How do you hold on to a protein surface that is greasy in the middle and charged around the rim? That is the problem this site poses. The target shows a strip of leucine, methionine and valine side chains, which favors nonpolar partners. Around that strip sit many acids, with a lysine and an arginine among them. A binder has to cover the grease without leaving charges stranded, and it has to match each charge at the edge with its opposite.

The target is a carrier domain-containing protein from Actinomycetes, and the sequence used here may be one domain of it. In carrier proteins, the serine of the conserved DSL motif is typically where the phosphopantetheine arm is attached, and that serine lies within our site.

Everything I call binding today, structures and outcomes alike, is computed and not measured. Whether any of these designs binds in a tube is unknown.

Here is the target: MHEITVTEVGEFLRGLAERLDLDLDGVEITAASLLEEDLEMDSLNLMDFLVMLERKYQVKITDENLREVDTVADVVTLLNELTRASTVAN

And here is the minibinder we start from, 66 residues long: PRSRRSRRGYSRTLRVIIAYLIYRTFVEENDPSRRERREYVRYLLQQLDDEDEKRAFLRRVRKFED

In the starting model, helix 1 of the binder does most of the work. Its I17 sits against the target's L46, M47 and L66, and its L21 against T62, D63 and L66. Further along, the binder's R24 forms a salt bridge with the target's E54, and E28 forms one with K60. Helix 3 adds R60 and K63, both salt-bridged to the target's D48. Each variant changes the best design so far, and replaces it only if it comes out ahead. As each substitution is named, try guessing its fate.

We begin on helix 3 with E53->N. This variant is predicted to diminish binding, so the start remains the best design so far. E53 has no lasting contact with the target in the starting model, and the variant's own placement is too uncertain to read contacts from. The contacts therefore don't explain this result.

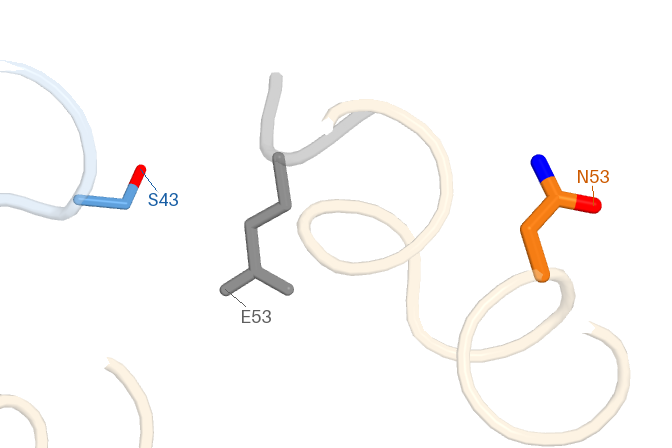
Close-up of E53->N laid onto the earlier design's pose, with the old side chain in gray, the new one in orange and the target's S43 in blue. Only one of the repeated predictions is pictured each time, with dashes for its possible hydrogen bonds; a bond that most other predictions lack is treated as absent in the text.

Next, also on helix 3, is R60->L. It is predicted to boost binding by a large margin, and it becomes the best design so far. The arginine lies against the target's M47 and bridges to D48. The leucine gives up that salt bridge and nestles against S43, L44 and M47 instead. Nearby, the binder's F64 now reaches M47 and D48, and I18 reaches R67. A likely reason is that a nonpolar side chain suits L44 and M47 better than a charged one does, while K63 is still there to answer D48.

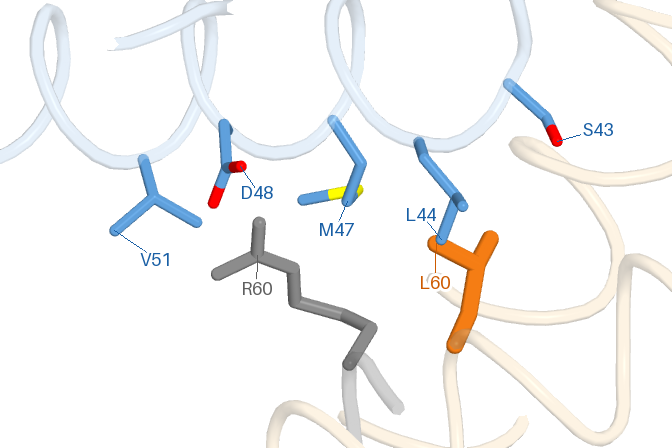
Close-up of R60->L, with the target's S43, L44, M47, D48 and V51.

Back to helix 1, for I22->Y. The variant underperforms the best design so far in silico, and we don't keep it. Both isoleucine and tyrosine rest against the target's D63, so the direct contact survives. What disappears is around it: the binder's I18 no longer meets R67, and F64 no longer meets M47 or D48. Perhaps the bulkier tyrosine shifts the fit of its neighbors.

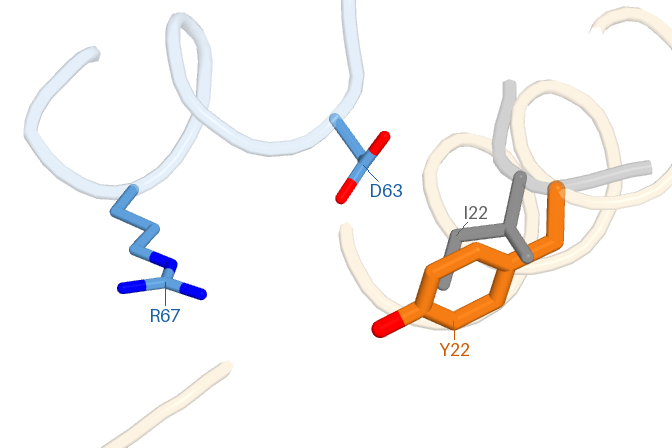
Close-up of I22->Y, with the target's D63 and R67.

Two positions along the same helix comes R24->Y. This one is expected to reduce affinity severely, and the best design so far stands. The arginine forms a salt bridge with the target's E54 and a hydrogen bond to the backbone of I61. For the tyrosine, the model finds no placement it can trust, so there are no new contacts to describe. The simplest inference is that tyrosine, with no positive charge, cannot replace the salt bridge to E54.

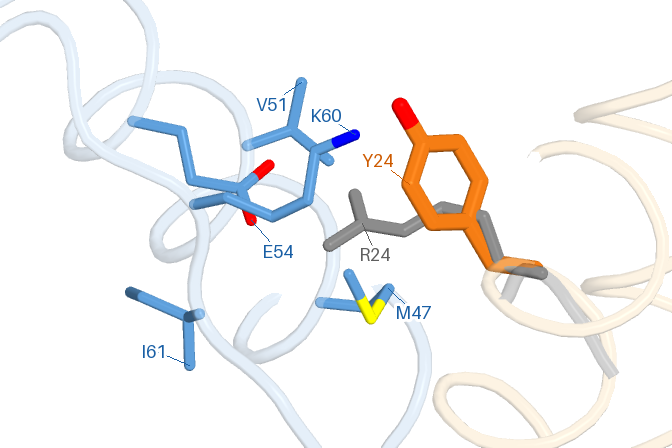
Close-up of R24->Y laid onto the earlier design's pose, with the target's M47, V51, E54, K60 and I61.

Now L21->A, in the middle of helix 1. It comes out level with the best design so far in the prediction, and is not carried forward. That may surprise you, because the leucine touches the target's M47, T62, D63 and L66, while the alanine keeps only D63. By contacts alone we would expect a cost, and the prediction doesn't show one. I have no explanation from the model, so let's simply note that this position tolerates a small side chain.

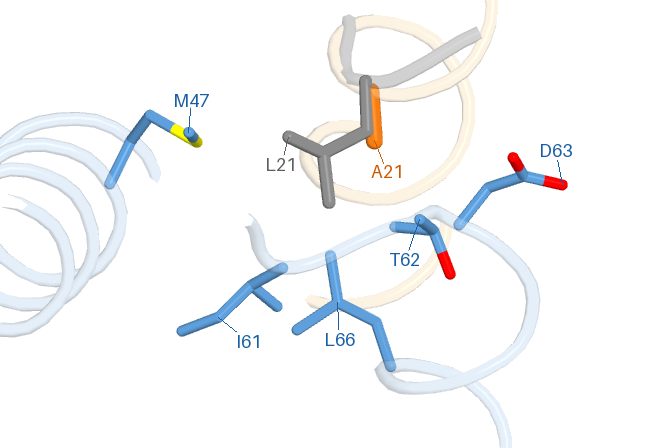
Close-up of L21->A, with the target's M47, I61, T62, D63 and L66.

Farther down helix 1 is E28->L. Predicted binding is essentially unchanged, and the best design so far stays in place. The glutamate forms a salt bridge with the target's K60, and the leucine merely grazes that lysine. Losing an ion pair with no visible penalty suggests that this one contributes little to the predicted binding.

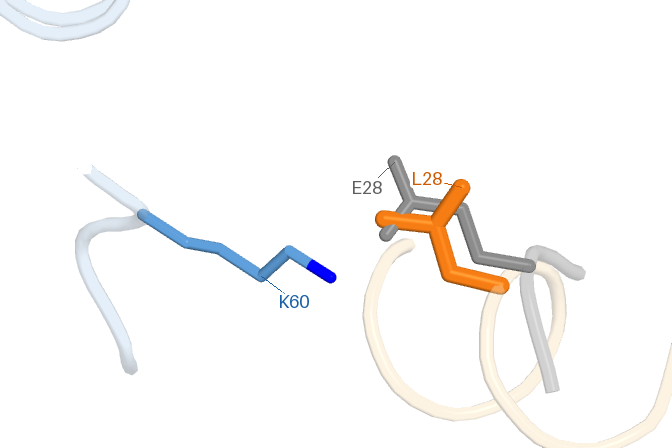
Close-up of E28->L, with the target's K60.

The next variant carries three substitutions at once: V16->I/I17->V/A56->Q. Together they outperform the best design so far in silico, and the triple variant takes its place. On helix 1, residue 16 stays against the target's S43 as isoleucine. Residue 17, now valine, keeps S43, L46 and L66 but lets go of M47. On helix 3, the alanine at 56 hardly meets S43, whereas the glutamine forms a hydrogen bond to it. Elsewhere the binder's Y10 gains a hydrogen bond to R67, and T13 gains one from its backbone to E36. The glutamine's new polar contact is an appealing explanation, but with three changes made together, none can claim the credit.

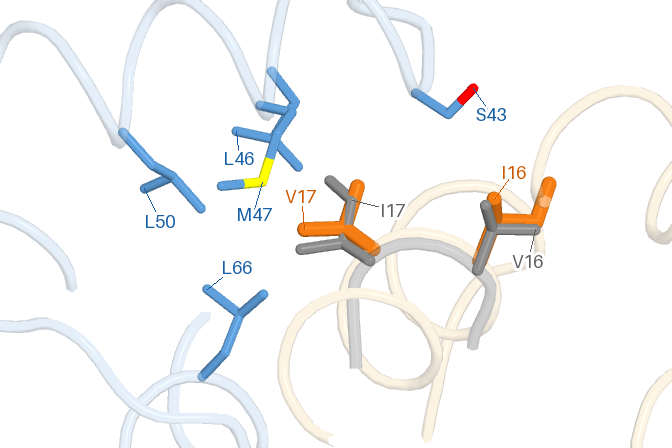
Close-up of I17->V and V16->I, with the target's S43, L46, M47, L50 and L66.

Near the start of helix 1, we try L14->K. It comes out ahead in the prediction, and it is the new best design so far. The leucine leans on the target's L66. The lysine forms a salt bridge with D70 and hydrogen bonds to the backbone of R67 and V69. There is a price, since the binder's Y10 loses its hydrogen bond to R67 and T13 loses its hydrogen bonds to E36. On balance, a positive charge probably suits this acidic edge better than a leucine does.

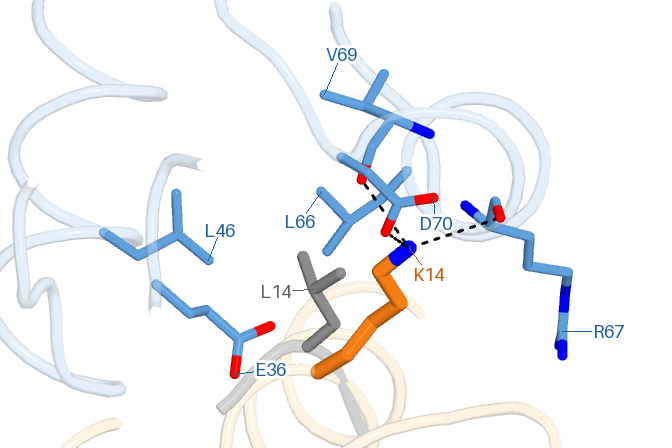
Close-up of L14->K, with the target's E36, L46, L66, R67, V69 and D70.

We return to position 28 with E28->Q. Again the prediction holds steady, and the best design so far is retained. The glutamine swaps the salt bridge to the target's K60 for a hydrogen bond to the same residue. Together with the leucine result, this suggests that the predicted binding depends little on what meets K60 from here.

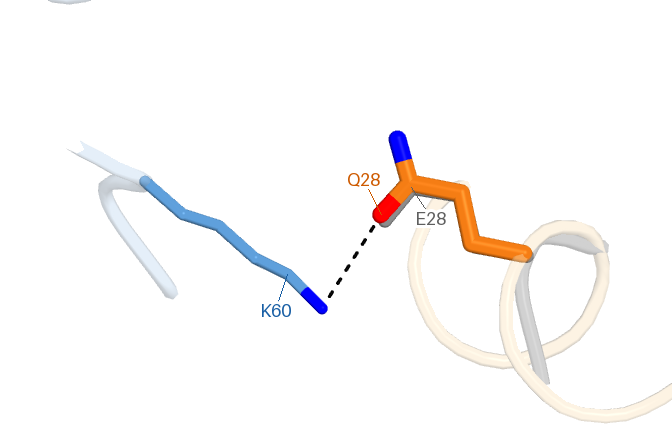
Close-up of E28->Q, with the target's K60.

Position 22 also gets a second look, with I22->M. The variant comes out behind in the prediction, so isoleucine stays. Methionine still touches the target's D63, just as tyrosine did. L60 picks up M47, but the binder's L21 and F64 both lose it, and F64 loses D48 as well. Methionine is nonpolar and tyrosine is aromatic, yet both fall short, so the shape of isoleucine may be what matters here.

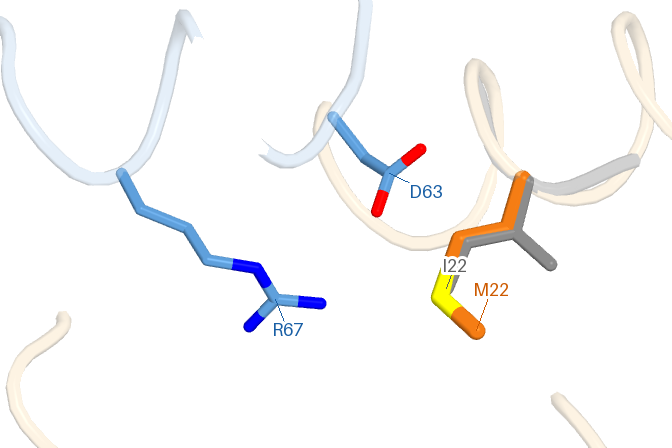
Close-up of I22->M, with the target's D63 and R67.

Still on helix 1, consider I18->E. It is predicted to diminish binding drastically, and we leave it behind. The isoleucine sits against the target's L66 and R67. The glutamate loses both contacts and ends up near D63, another acid. Two negative charges close together repel, and that is the likely trouble.

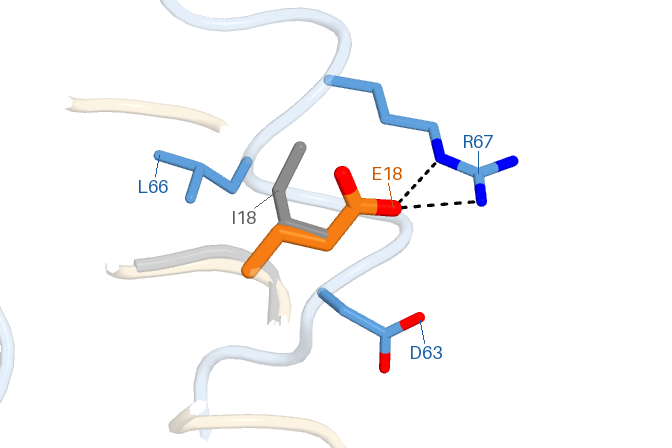
Close-up of I18->E, with the target's D63, L66 and R67.

Position 21 comes around again, this time as L21->K. The variant is expected to reduce affinity by a wide margin, and the best design so far is unchanged. On paper the lysine looks busy: it stays against the target's M47, D63 and L66, forms a salt bridge with E54 and hydrogen-bonds to the backbone of I61. But the binder's R24 loses its own hydrogen bond to that backbone, and V17 loses L66. Since alanine costs nothing here, the missing leucine is unlikely to be the whole story. The inference that fits both is that a charge sits poorly beside M47 and L66.

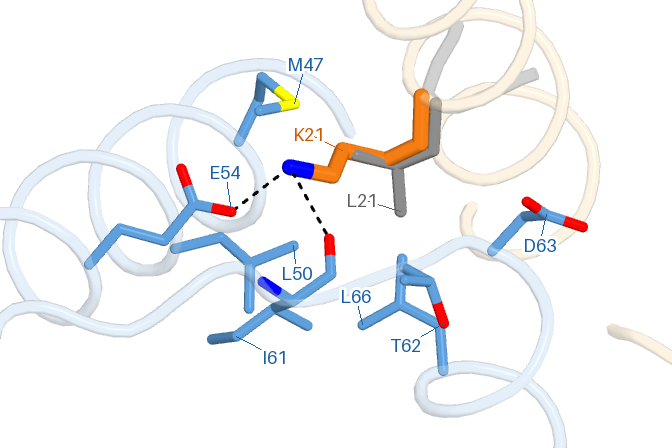
Close-up of L21->K, with the target's M47, L50, E54, I61, T62, D63 and L66.

One residue earlier is Y20->M. This variant outperforms the best design so far in silico, and we carry it forward. Tyrosine and methionine both lie against the target's M47. Around them, the binder's L60 gains M47, while F64 lets go of M47, D48 and V51. The list of contacts gets no longer, so it doesn't account for the gain. One possibility is that a nonpolar, flexible side chain simply matches M47 better than a tyrosine with its polar hydroxyl.

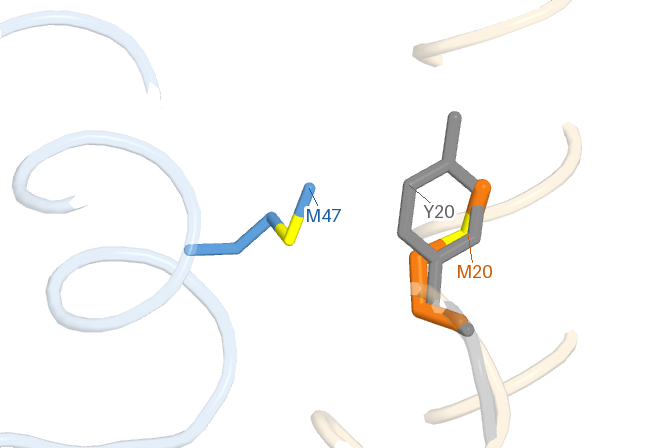
Close-up of Y20->M, with the target's M47.

We move to helix 2 for R34->A. The prediction barely registers it, and the best design so far remains. Neither the arginine nor the alanine has a lasting contact with the target, so a flat result is what we would expect from a residue away from the interface.

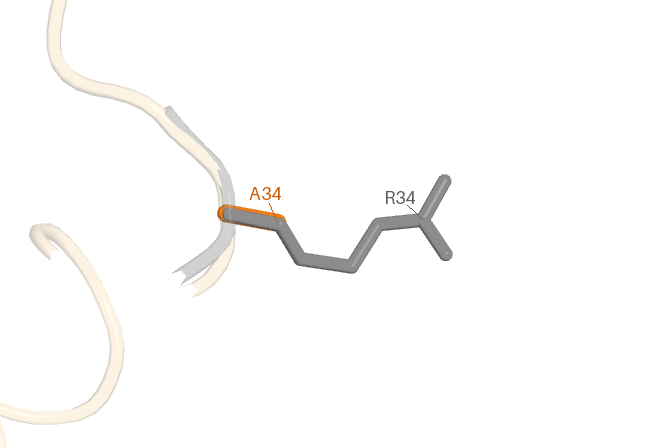
Close-up of R34->A, where no target residue is close enough to be drawn.

Then there is the loop before helix 1, with R5->P. It neither helps nor hurts in the prediction, and is not kept. Here too, neither side chain holds on to the target. The binder's R24 does gain contact with M47, without any visible benefit. Position 5 seems to matter little.

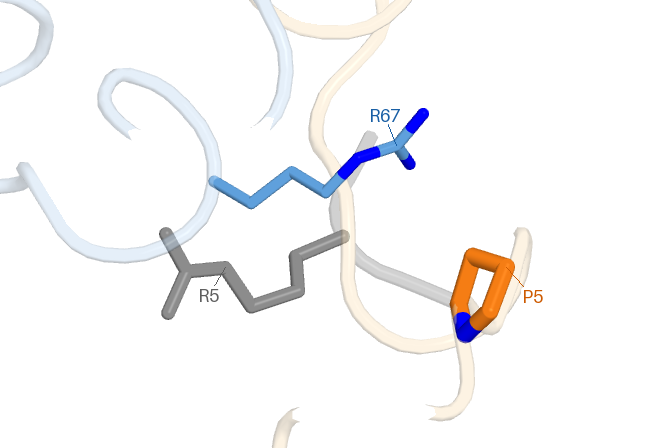
Close-up of R5->P, with the old binder laid onto the new pose and the target's R67 drawn.

Another triple follows: R4->L/I16->V/K63->R. It ties with the best design so far in the prediction, which therefore stays. L4 just brushes the target's R67, V16 stays against S43, and R63 keeps the salt bridge to D48. The binder's R2 gains a salt bridge with D63, and the backbones of S3 and R5 gain hydrogen bonds to R67, while L60 loses S43. Because the three arrive together, opposing effects could be hiding here. Still, the arginine at 63 preserves the charge, which fits a level result.

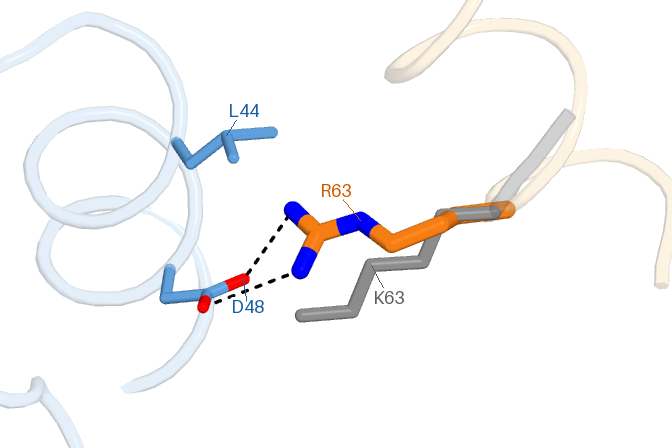
Close-up of K63->R, with the target's L44 and D48.

One of those three is now tested alone: I16->V. Affinity is expected to stay about where it was, and isoleucine remains. Either side chain rests against the target's S43, and with valine the binder's T13 reaches S43 too. The two are similar nonpolar residues, so the match is no great surprise.

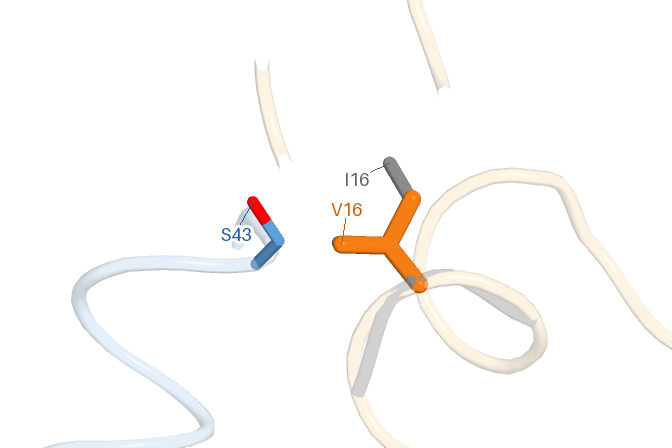
Close-up of I16->V, with the target's S43.

Position 63 on helix 3 returns as K63->P. This variant underperforms by a large margin in silico, and lysine keeps its place. The salt bridge to the target's D48 is gone, and the proline makes no lasting contact of its own. Proline both removes the charge and fits badly within a helix, and this variant can't tell us which of the two hurts more.

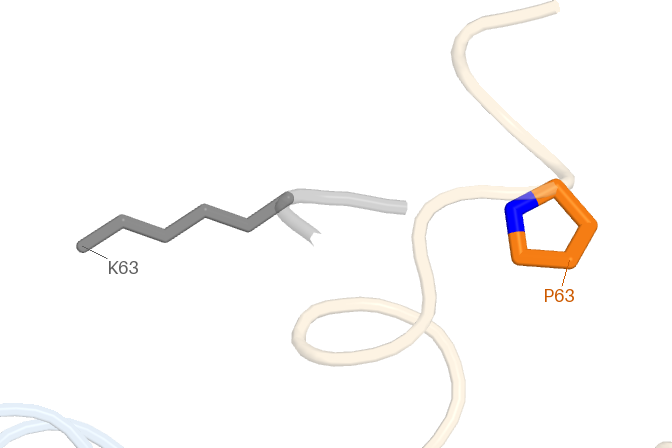
Close-up of K63->P, with the old binder laid onto the new pose and no target residue close enough to be drawn.

Finally, three substitutions on the first part of the binder: Y10->E/K14->L/L21->F. The combination is predicted to diminish binding, and the best design so far holds. E10 has only a faint contact with the target's R67, where tyrosine had a fuller one. L14 gives up the salt bridge to D70 and the backbone hydrogen bonds, keeping just a light touch on L66 and V69. F21 trades M47 for L50 and I61. Losing the lysine's charge near D70 fits with the earlier gain at 14, but the blame can't be divided among the three.

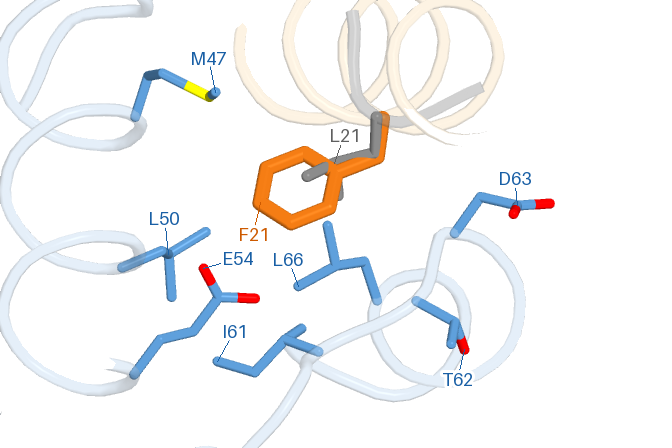
Close-up of L21->F, with the target's M47, L50, E54, I61, T62, D63 and L66.

So the overall best is the design that arrived with Y20->M. Relative to the start it carries R60->L, V16->I, I17->V, A56->Q, L14->K and Y20->M, and it is predicted to bind far better than the start: PRSRRSRRGYSRTKRIVIAMLIYRTFVEENDPSRRERREYVRYLLQQLDDEDEKRQFLRLVRKFED

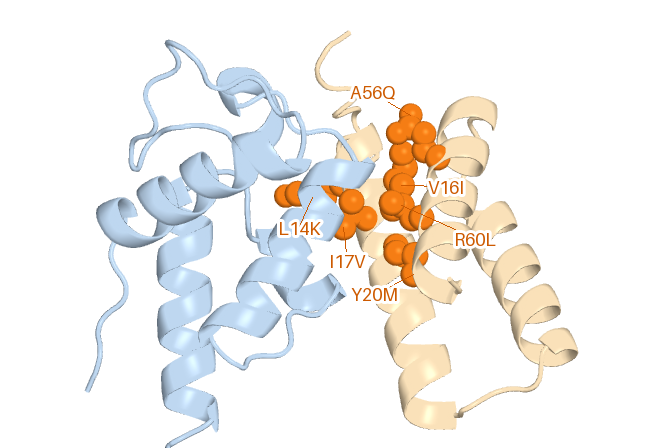
The whole final complex, with the target in pale blue, the binder in pale orange and the side chains that differ from the start as orange spheres.

What does this target want from a binder, then, as far as the predictions can say? Along the greasy strip, they favor nonpolar side chains of the right shape. Position 60 does better with leucine than with arginine, against the target's S43, L44 and M47. Position 20 does better with methionine than with tyrosine, against M47. Position 22 prefers isoleucine to either tyrosine or methionine, so being nonpolar is not enough there. Position 18 should stay nonpolar, and an acid facing D63 is the thing to avoid. Position 21 accepts leucine or alanine but not lysine, and phenylalanine is unsettled because it was only tried in company. At 16, valine and isoleucine serve equally well against S43.

At the charged rim, the predictions favor positive side chains facing the target's acids. Lysine at 14 answers D70 and beats leucine. Arginine at 24 answers E54, and tyrosine is a poor replacement. Lysine at 63 answers D48. Arginine looks acceptable there, though it was tested only alongside other changes, and proline should be avoided.

Not every contact deserves protection. The salt bridge from 28 to K60 can go without a predicted cost, and positions 5 and 34 appear free to vary. Some doubt remains too: valine at 17 and glutamine at 56 came in as part of a winning group, so their separate worth is unknown, and the loss at 53 has no explanation in the contacts. The general lesson is to put grease on grease, put positive charge beside the acids at the edge, and keep charges out of the middle.